# Reshaping a nanobody against endoribonuclease YoeB

The starting design is a 121-residue nanobody set against YoeB from Lachnospiraceae, gripping it with all three CDR loops and some framework. Structures and outcomes here all come from computation, not experiment.

Target: MRNLMWQSDAWQEYLEFQSNKTMLKRINLLLKDVMRNGYDASYGKVELLKGDFTGYASIRIDQKNRIIFEADESMVVVIQCGNHYKDH

Starting nanobody: QVQLVESGGGLVQAGDSLRLSCAASGLASLIHFMGWFRQAPGREREFVASILKSGIINYGTDSVKGRFAISRDNAKNTMYLQMNSLKPEDTAVYYCAARSMGIFTGRYIYWGQGTQVTVSS

Structure prediction before any mutation:
Amino acid sequence: MRNLMWQSDAWQEYLEFQSNKTMLKRINLLLKDVMRNGYDASYGKVELLKGDFTGYASIRIDQKNRIIFEADESMVVVIQCGNHYKDH
Amino acid sequence: QVQLVESGGGLVQAGDSLRLSCAASGLASLIHFMGWFRQAPGREREFVASILKSGIINYGTDSVKGRFAISRDNAKNTMYLQMNSLKPEDTAVYYCAARSMGIFTGRYIYWGQGTQVTVSS
């Protein structure tokens, strides 16, 4: 099982789900699947990203929310966790 | 900290094949992502193909899928692009790109200087 690492912005986004028990359970299930299976994770719809996000993948939480990550054999790095809000 | 050198470009006729190489040096063992991009005159740079250290491959448009094959030799820190059945619309400068996992170098992408591919009709 891979180690899980968070970029700081992704961690802050994740913390905002703490009051939404159903969503938090979904996110934690997806993270566990990615930690075990990497890009072969099956509980969400894994998509290899293109353009400016080439080299990353997304996994769908729901219609509005994604986990954006990259993985190798030893770690998963989460770079986004949540909605599609644009940063400043 | 990483240098990328492309080779293998040139002038060929439609239907010919070319094999591009991208050799990485410096801190190349930390590279996770390697990929090919191309830019034709007057056009925006276009993603062609990528390969992760694990061997996971991603291709750009359907028009390159099935004609181009990307590969990678991690021991030599070298990536290849086999281009078959070349068409005049494949004419472009081909760039190698590479990136480490975000925890090591953030999202910084290293770029090669490019190699010209010209396909005559």

Numbering is sequential along each chain, not by antibody convention. CDR2 lies against target Tyr39, Leu48 and Lys50, CDR1 against Thr54 and Gly55, and CDR3 around Tyr56 and Glu70. Each round changes the nanobody that is the running best, and the partners named for its residues belong to the target.

## Phe33→Asn

Q: Phe33 in CDR1 rests on target Thr54 and Gly55. Does Phe33→Asn outperform the running best?

A: No, it is predicted to underperform, and its placement becomes uncertain. A polar amide probably covers this patch poorly.

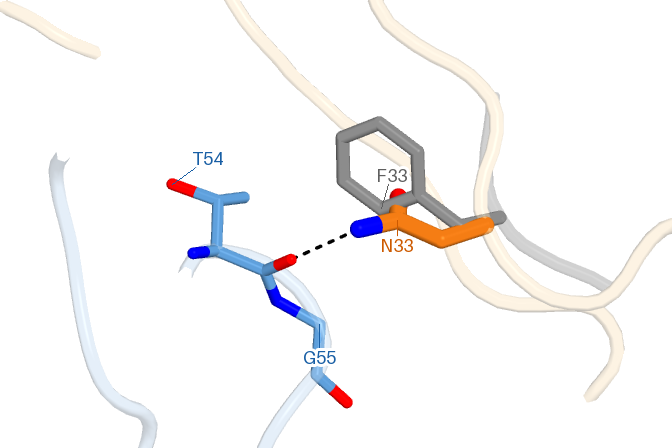
Phe33→Asn beside Thr54 and Gly55, with the old side chain gray, the new one orange and target residues blue. Dashes in these pictures mark polar contacts in a single prediction; the text counts only contacts that most of the models share.

## Asn58→Val + Ile103→Val

Q: Asn58 in CDR2 touches target Leu48, and Ile103 in CDR3 touches Met5. True or false: Asn58→Val + Ile103→Val binds about as well as the running best?

A: True, as modelled, so neither change is kept. The pose shifts, Val58 adds Lys50, and Val103 trades Met5 for a backbone hydrogen bond to Tyr56.

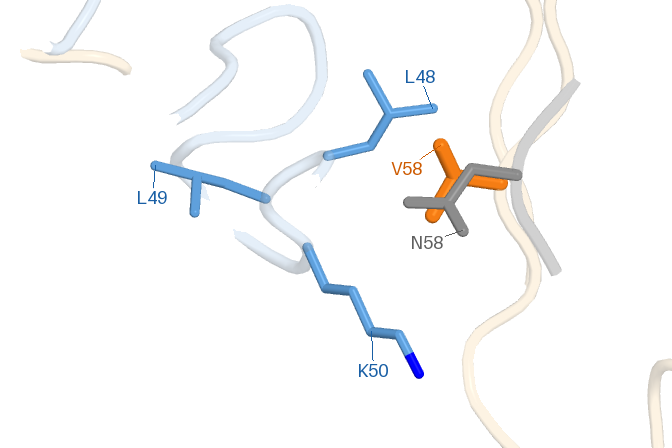
Asn58→Val with target Leu48, Leu49 and Lys50.

## Phe33→Tyr + Ser50→Ala + Tyr59→Lys

Q: Phe33 covers target Thr54 and Gly55. In CDR2, Ser50 has no steady partner and Tyr59 makes a backbone hydrogen bond to Lys50. Is Phe33→Tyr + Ser50→Ala + Tyr59→Lys an upgrade?

A: No, a predicted downgrade, with no reliable docking. The three effects cannot be separated.

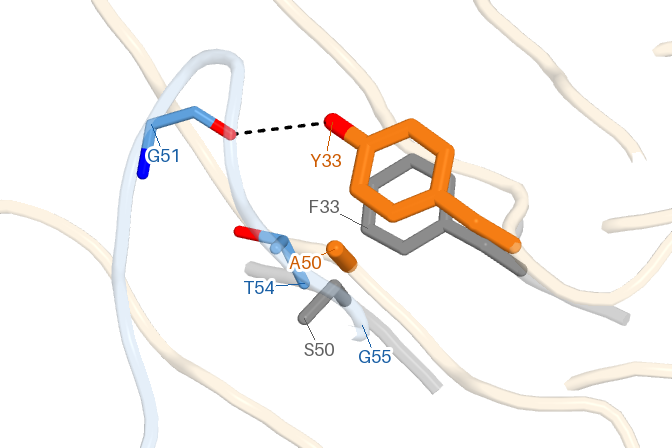
Phe33→Tyr and Ser50→Ala with target Gly51, Thr54 and Gly55.

## Ile103→Val

Q: Ile103 leans on target Met5. What's the verdict on Ile103→Val alone?

A: Neutral for predicted binding, and not kept. Val103 has no steady partner, while binder Asn58 gains a hydrogen bond to the Leu49 backbone. The Met5 contact seems dispensable.

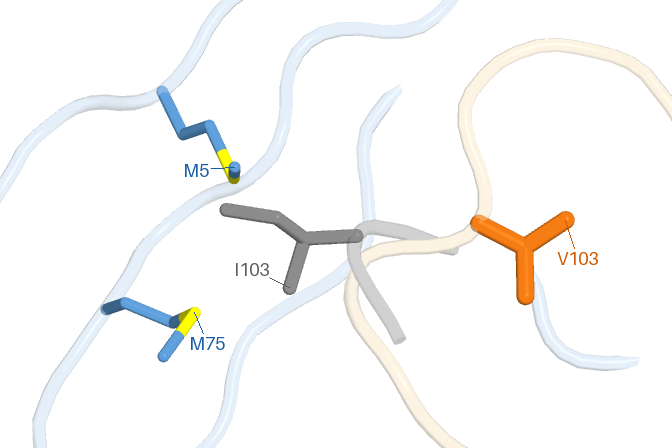
Ile103→Val with target Met5 and Met75.

## His32→Met

Q: His32 in CDR1 only grazes target Tyr39, Glu70, Ala71 and Asp72. What effect should we expect from His32→Met?

A: It is expected to diminish binding, and the pose is unresolved. Such light contacts hardly explain this, though histidine may suit the polar surroundings better.

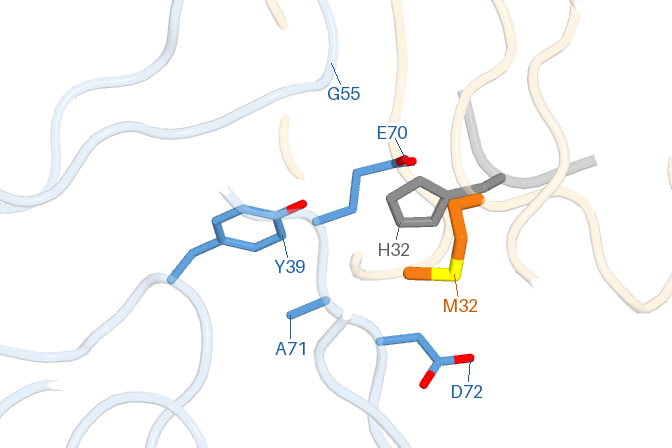
His32→Met with target Tyr39, Gly55, Glu70, Ala71 and Asp72.

## Arg99→Phe

Q: Arg99 in CDR3 lies against target Tyr56, hydrogen-bonds to it and forms a salt bridge with Glu70. Gain, loss or no change from Arg99→Phe?

A: A predicted loss, without a dependable pose. Phenylalanine offers neither charge nor a side-chain hydrogen bond, which is the likely cause.

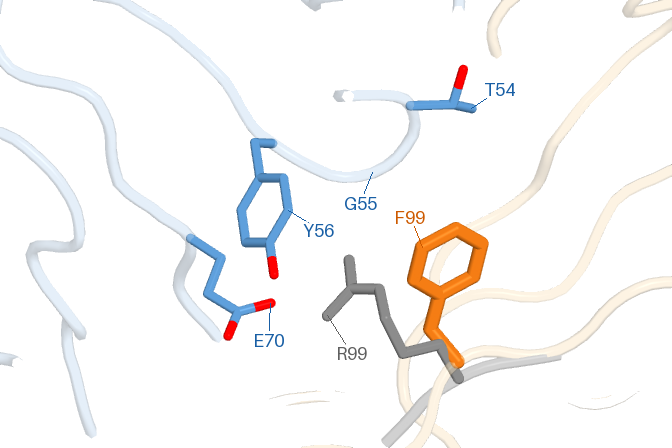
Arg99→Phe, overlaid on the earlier pose, with target Thr54, Gly55, Tyr56 and Glu70.

## Tyr59→Asn + Arg107→Phe

Q: Tyr59 makes its backbone bond to target Lys50, and Arg107 in CDR3 brushes Gln7, Tyr56 and Ile79. Does Tyr59→Asn + Arg107→Phe outperform the running best?

A: No, it underperforms in the prediction and finds no clear placement. The old contacts don't reveal which change matters.

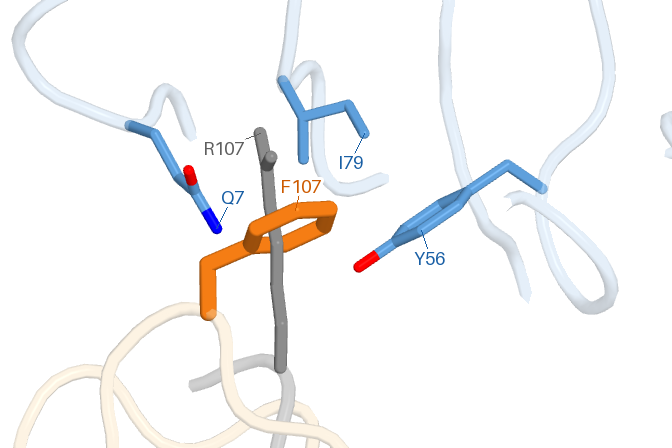
Arg107→Phe with target Gln7, Tyr56 and Ile79.

## Arg99→Leu + Gly102→Gln

Q: Arg99 engages target Tyr56 and Glu70, and Gly102 in CDR3 makes a backbone hydrogen bond to Glu70. True or false: Arg99→Leu + Gly102→Gln binds about as well as the running best?

A: False; modelled binding is worse and the docking doubtful. Losing the charge is a plausible cause, but glutamine may contribute.

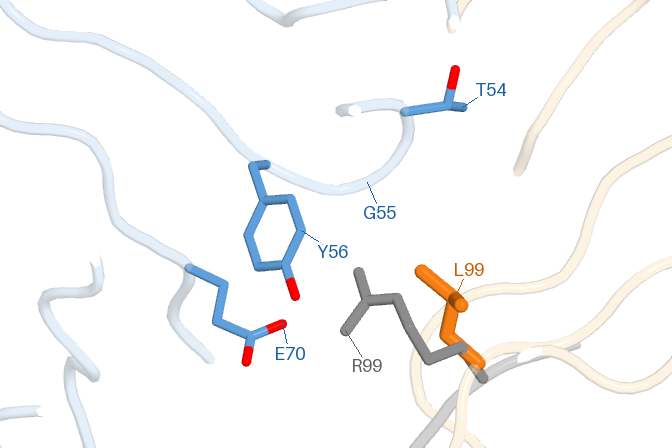
Arg99→Leu, overlaid on the earlier pose, with target Thr54, Gly55, Tyr56 and Glu70.

## Phe33→Val + Asn58→Val

Q: Phe33 sits on target Thr54 and Gly55, and Asn58 on Leu48. Is Phe33→Val + Asn58→Val an upgrade?

A: Yes, a predicted upgrade, and the new running best. Val33 keeps Thr54, while Val58 reaches Leu48, Lys50 and Thr54. Framework Phe37 and Phe47 meet target Gly51, and framework Arg45 forms a salt bridge with Asp52. Compact nonpolar side chains may let this face settle closer, though neither change is tested alone.

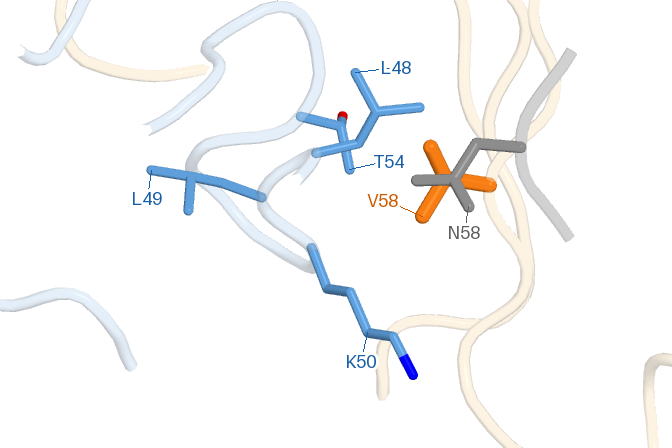
Asn58→Val with target Leu48, Leu49, Lys50 and Thr54.

## Arg99→Ser

Q: Arg99 now hydrogen-bonds to the backbone of target Thr54, still resting on Tyr56 and pairing with Glu70. What's the verdict on Arg99→Ser?

A: Unfavourable, with far weaker predicted binding and no settled pose. Serine is polar, but presumably cannot replace arginine's reach and charge.

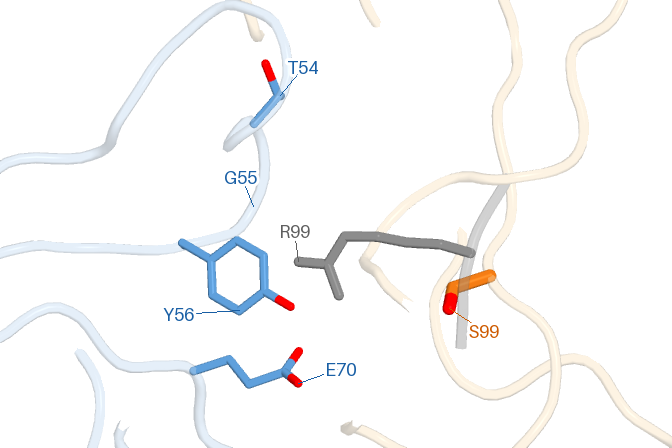
Arg99→Ser with target Thr54, Gly55, Tyr56 and Glu70.

## Met101→Phe

Q: Met101 in CDR3 lies across target Glu70, Ala71, Asp72 and Met75. What should Met101→Phe do?

A: It is expected to enhance binding, and is carried forward. Phe101 keeps those partners and adds Val77. Binder Phe104 picks up Gln7 and Val77, although the Arg45 salt bridge goes. A broad ring probably fills this partly hydrophobic surface better.

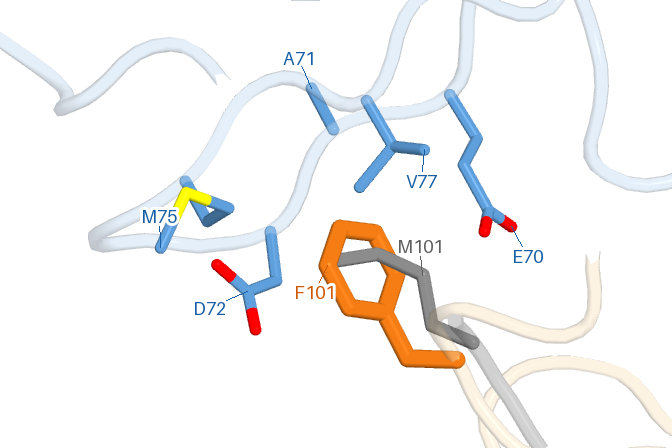
Met101→Phe with target Glu70, Ala71, Asp72, Met75 and Val77.

## Ile103→Val beside Phe101

Q: Ile103 now just skims target Glu70. Gain, loss or no change from Ile103→Val?

A: No predicted change, so isoleucine stays. Valine only skims Tyr56 and Glu70, so little seems at stake.

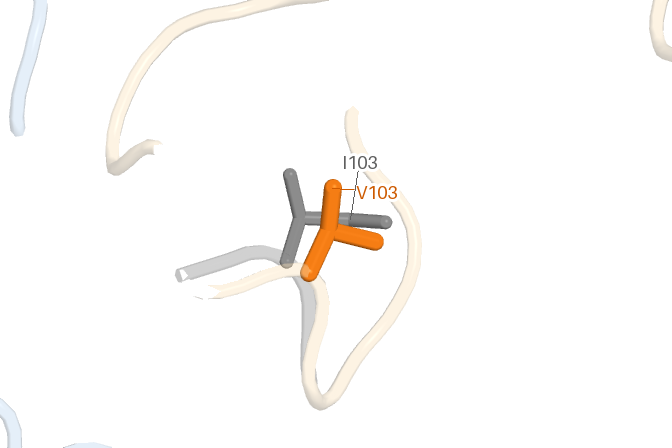
Ile103→Val, with no target residue near enough to draw.

## Tyr108→Gln

Q: Tyr108 in CDR3 touches target Asp52 and hydrogen-bonds to Thr54. Does Tyr108→Gln outperform the running best?

A: Yes, it is predicted to, and it takes over, although Gln108 has no steady partner. Binder Ser50 gains a hydrogen bond to Thr54, Val33 reaches Gly55 and Ile103 meets Met5, while Leu52, Val58 and Phe104 give up contacts. Perhaps the bulky ring hindered seating, but the contacts don't settle it.

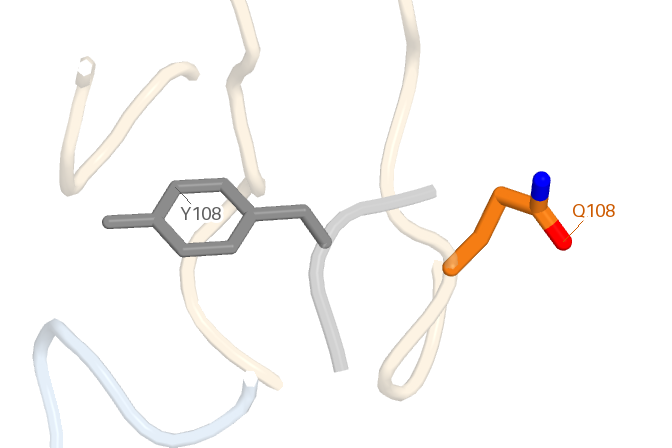
Tyr108→Gln, with the old binder overlaid on the new pose and no target residue near enough to draw.

## Ile103→Val alongside Gln108

Q: Ile103 now touches target Met5 and Met75. True or false: Ile103→Val binds about as well as the running best?

A: True, by prediction, and isoleucine remains. Valine holds Met5 and loses Met75, so the extra carbon apparently adds little.

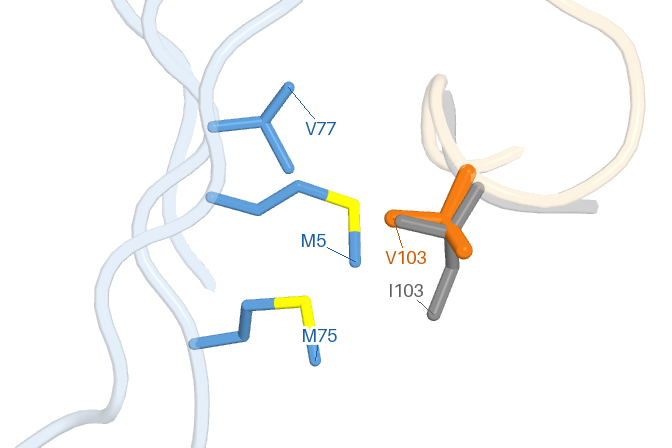
Ile103→Val with target Met5, Met75 and Val77.

## Gly102→Ala + Gln108→Leu + Ile109→Pro

Q: In CDR3, Gly102 makes its backbone bond to target Glu70, Gln108 has no steady partner and Ile109 touches Asp52. Is Gly102→Ala + Gln108→Leu + Ile109→Pro an upgrade?

A: Yes, a computed upgrade, and all three are kept. Ala102 preserves the bond, Leu108 meets Thr54 and Pro109 makes no lasting contact. Binder Ile103 exchanges Met5 and Met75 for a backbone hydrogen bond to Tyr56. Alanine and proline may stiffen the loop, but no single change can take the credit.

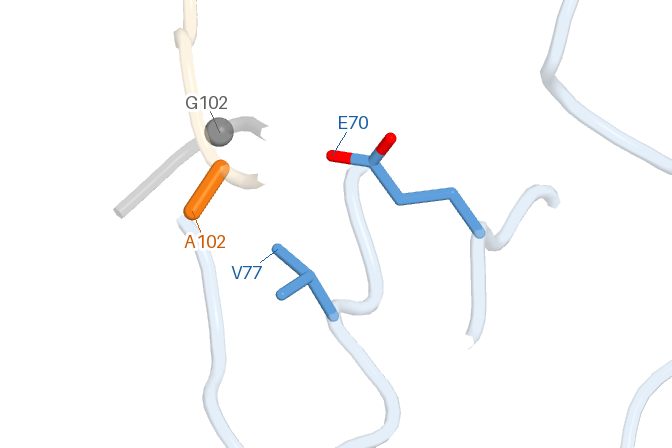
Gly102→Ala with target Glu70 and Val77.

## Leu52→Ile + Arg99→Tyr + Phe101→Lys

Q: Leu52 in CDR2 touches target Tyr39, Arg99 holds Thr54, Tyr56 and Glu70, and Phe101 covers Glu70, Ala71, Asp72, Met75 and Val77. What's the verdict on Leu52→Ile + Arg99→Tyr + Phe101→Lys?

A: Unfavourable: predicted binding is far weaker and the placement unreliable. Removing both the arginine and the Phe101 ring probably hurts, though the changes are not separated.

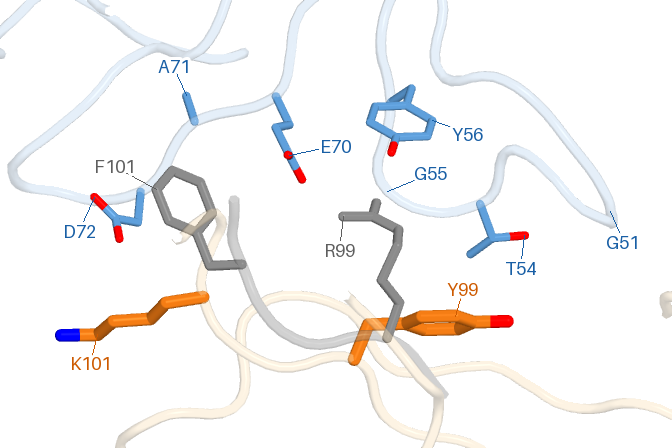
Phe101→Lys and Arg99→Tyr with target Gly51, Thr54, Gly55, Tyr56, Glu70, Ala71 and Asp72.

## What this target wants

The overall best carries Val33, Val58, Phe101, Ala102, Leu108 and Pro109. It is predicted to bind far better than the start, with a confidently modelled interface.

Final nanobody: QVQLVESGGGLVQAGDSLRLSCAASGLASLIHVMGWFRQAPGREREFVASILKSGIIVYGTDSVKGRFAISRDNAKNTMYLQMNSLKPEDTAVYYCAARSFAIFTGRLPYWGQGTQVTVSS

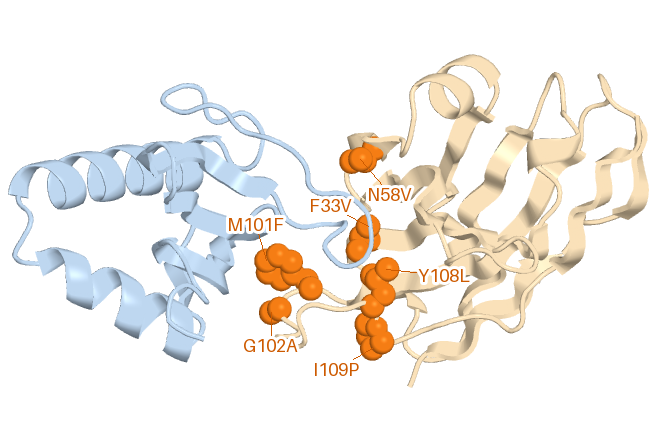
The final complex, target pale blue and binder pale orange, with side chains that differ from the start as orange spheres.

The predictions favor a long, positive side chain at binder position 99, where arginine joins target Thr54, Tyr56 and Glu70, and an aromatic ring at 101, reaching Met75 and Val77. They favor compact nonpolar residues at 33 and 58, as a pair, against the target's Leu48 to Gly55 loop. Framework Phe37 and Phe47 also cover that loop, while binder His32, Leu52 and Ile56 meet Tyr39.

Backbone hydrogen bonds link binder positions 59 and 60 to Lys50, 102 to Glu70 and 103 to Tyr56. Position 103 accepts isoleucine or valine, and 108 does better without tyrosine. The predictions argue against asparagine at 33, methionine at 32 and, most consistently, replacing Arg99.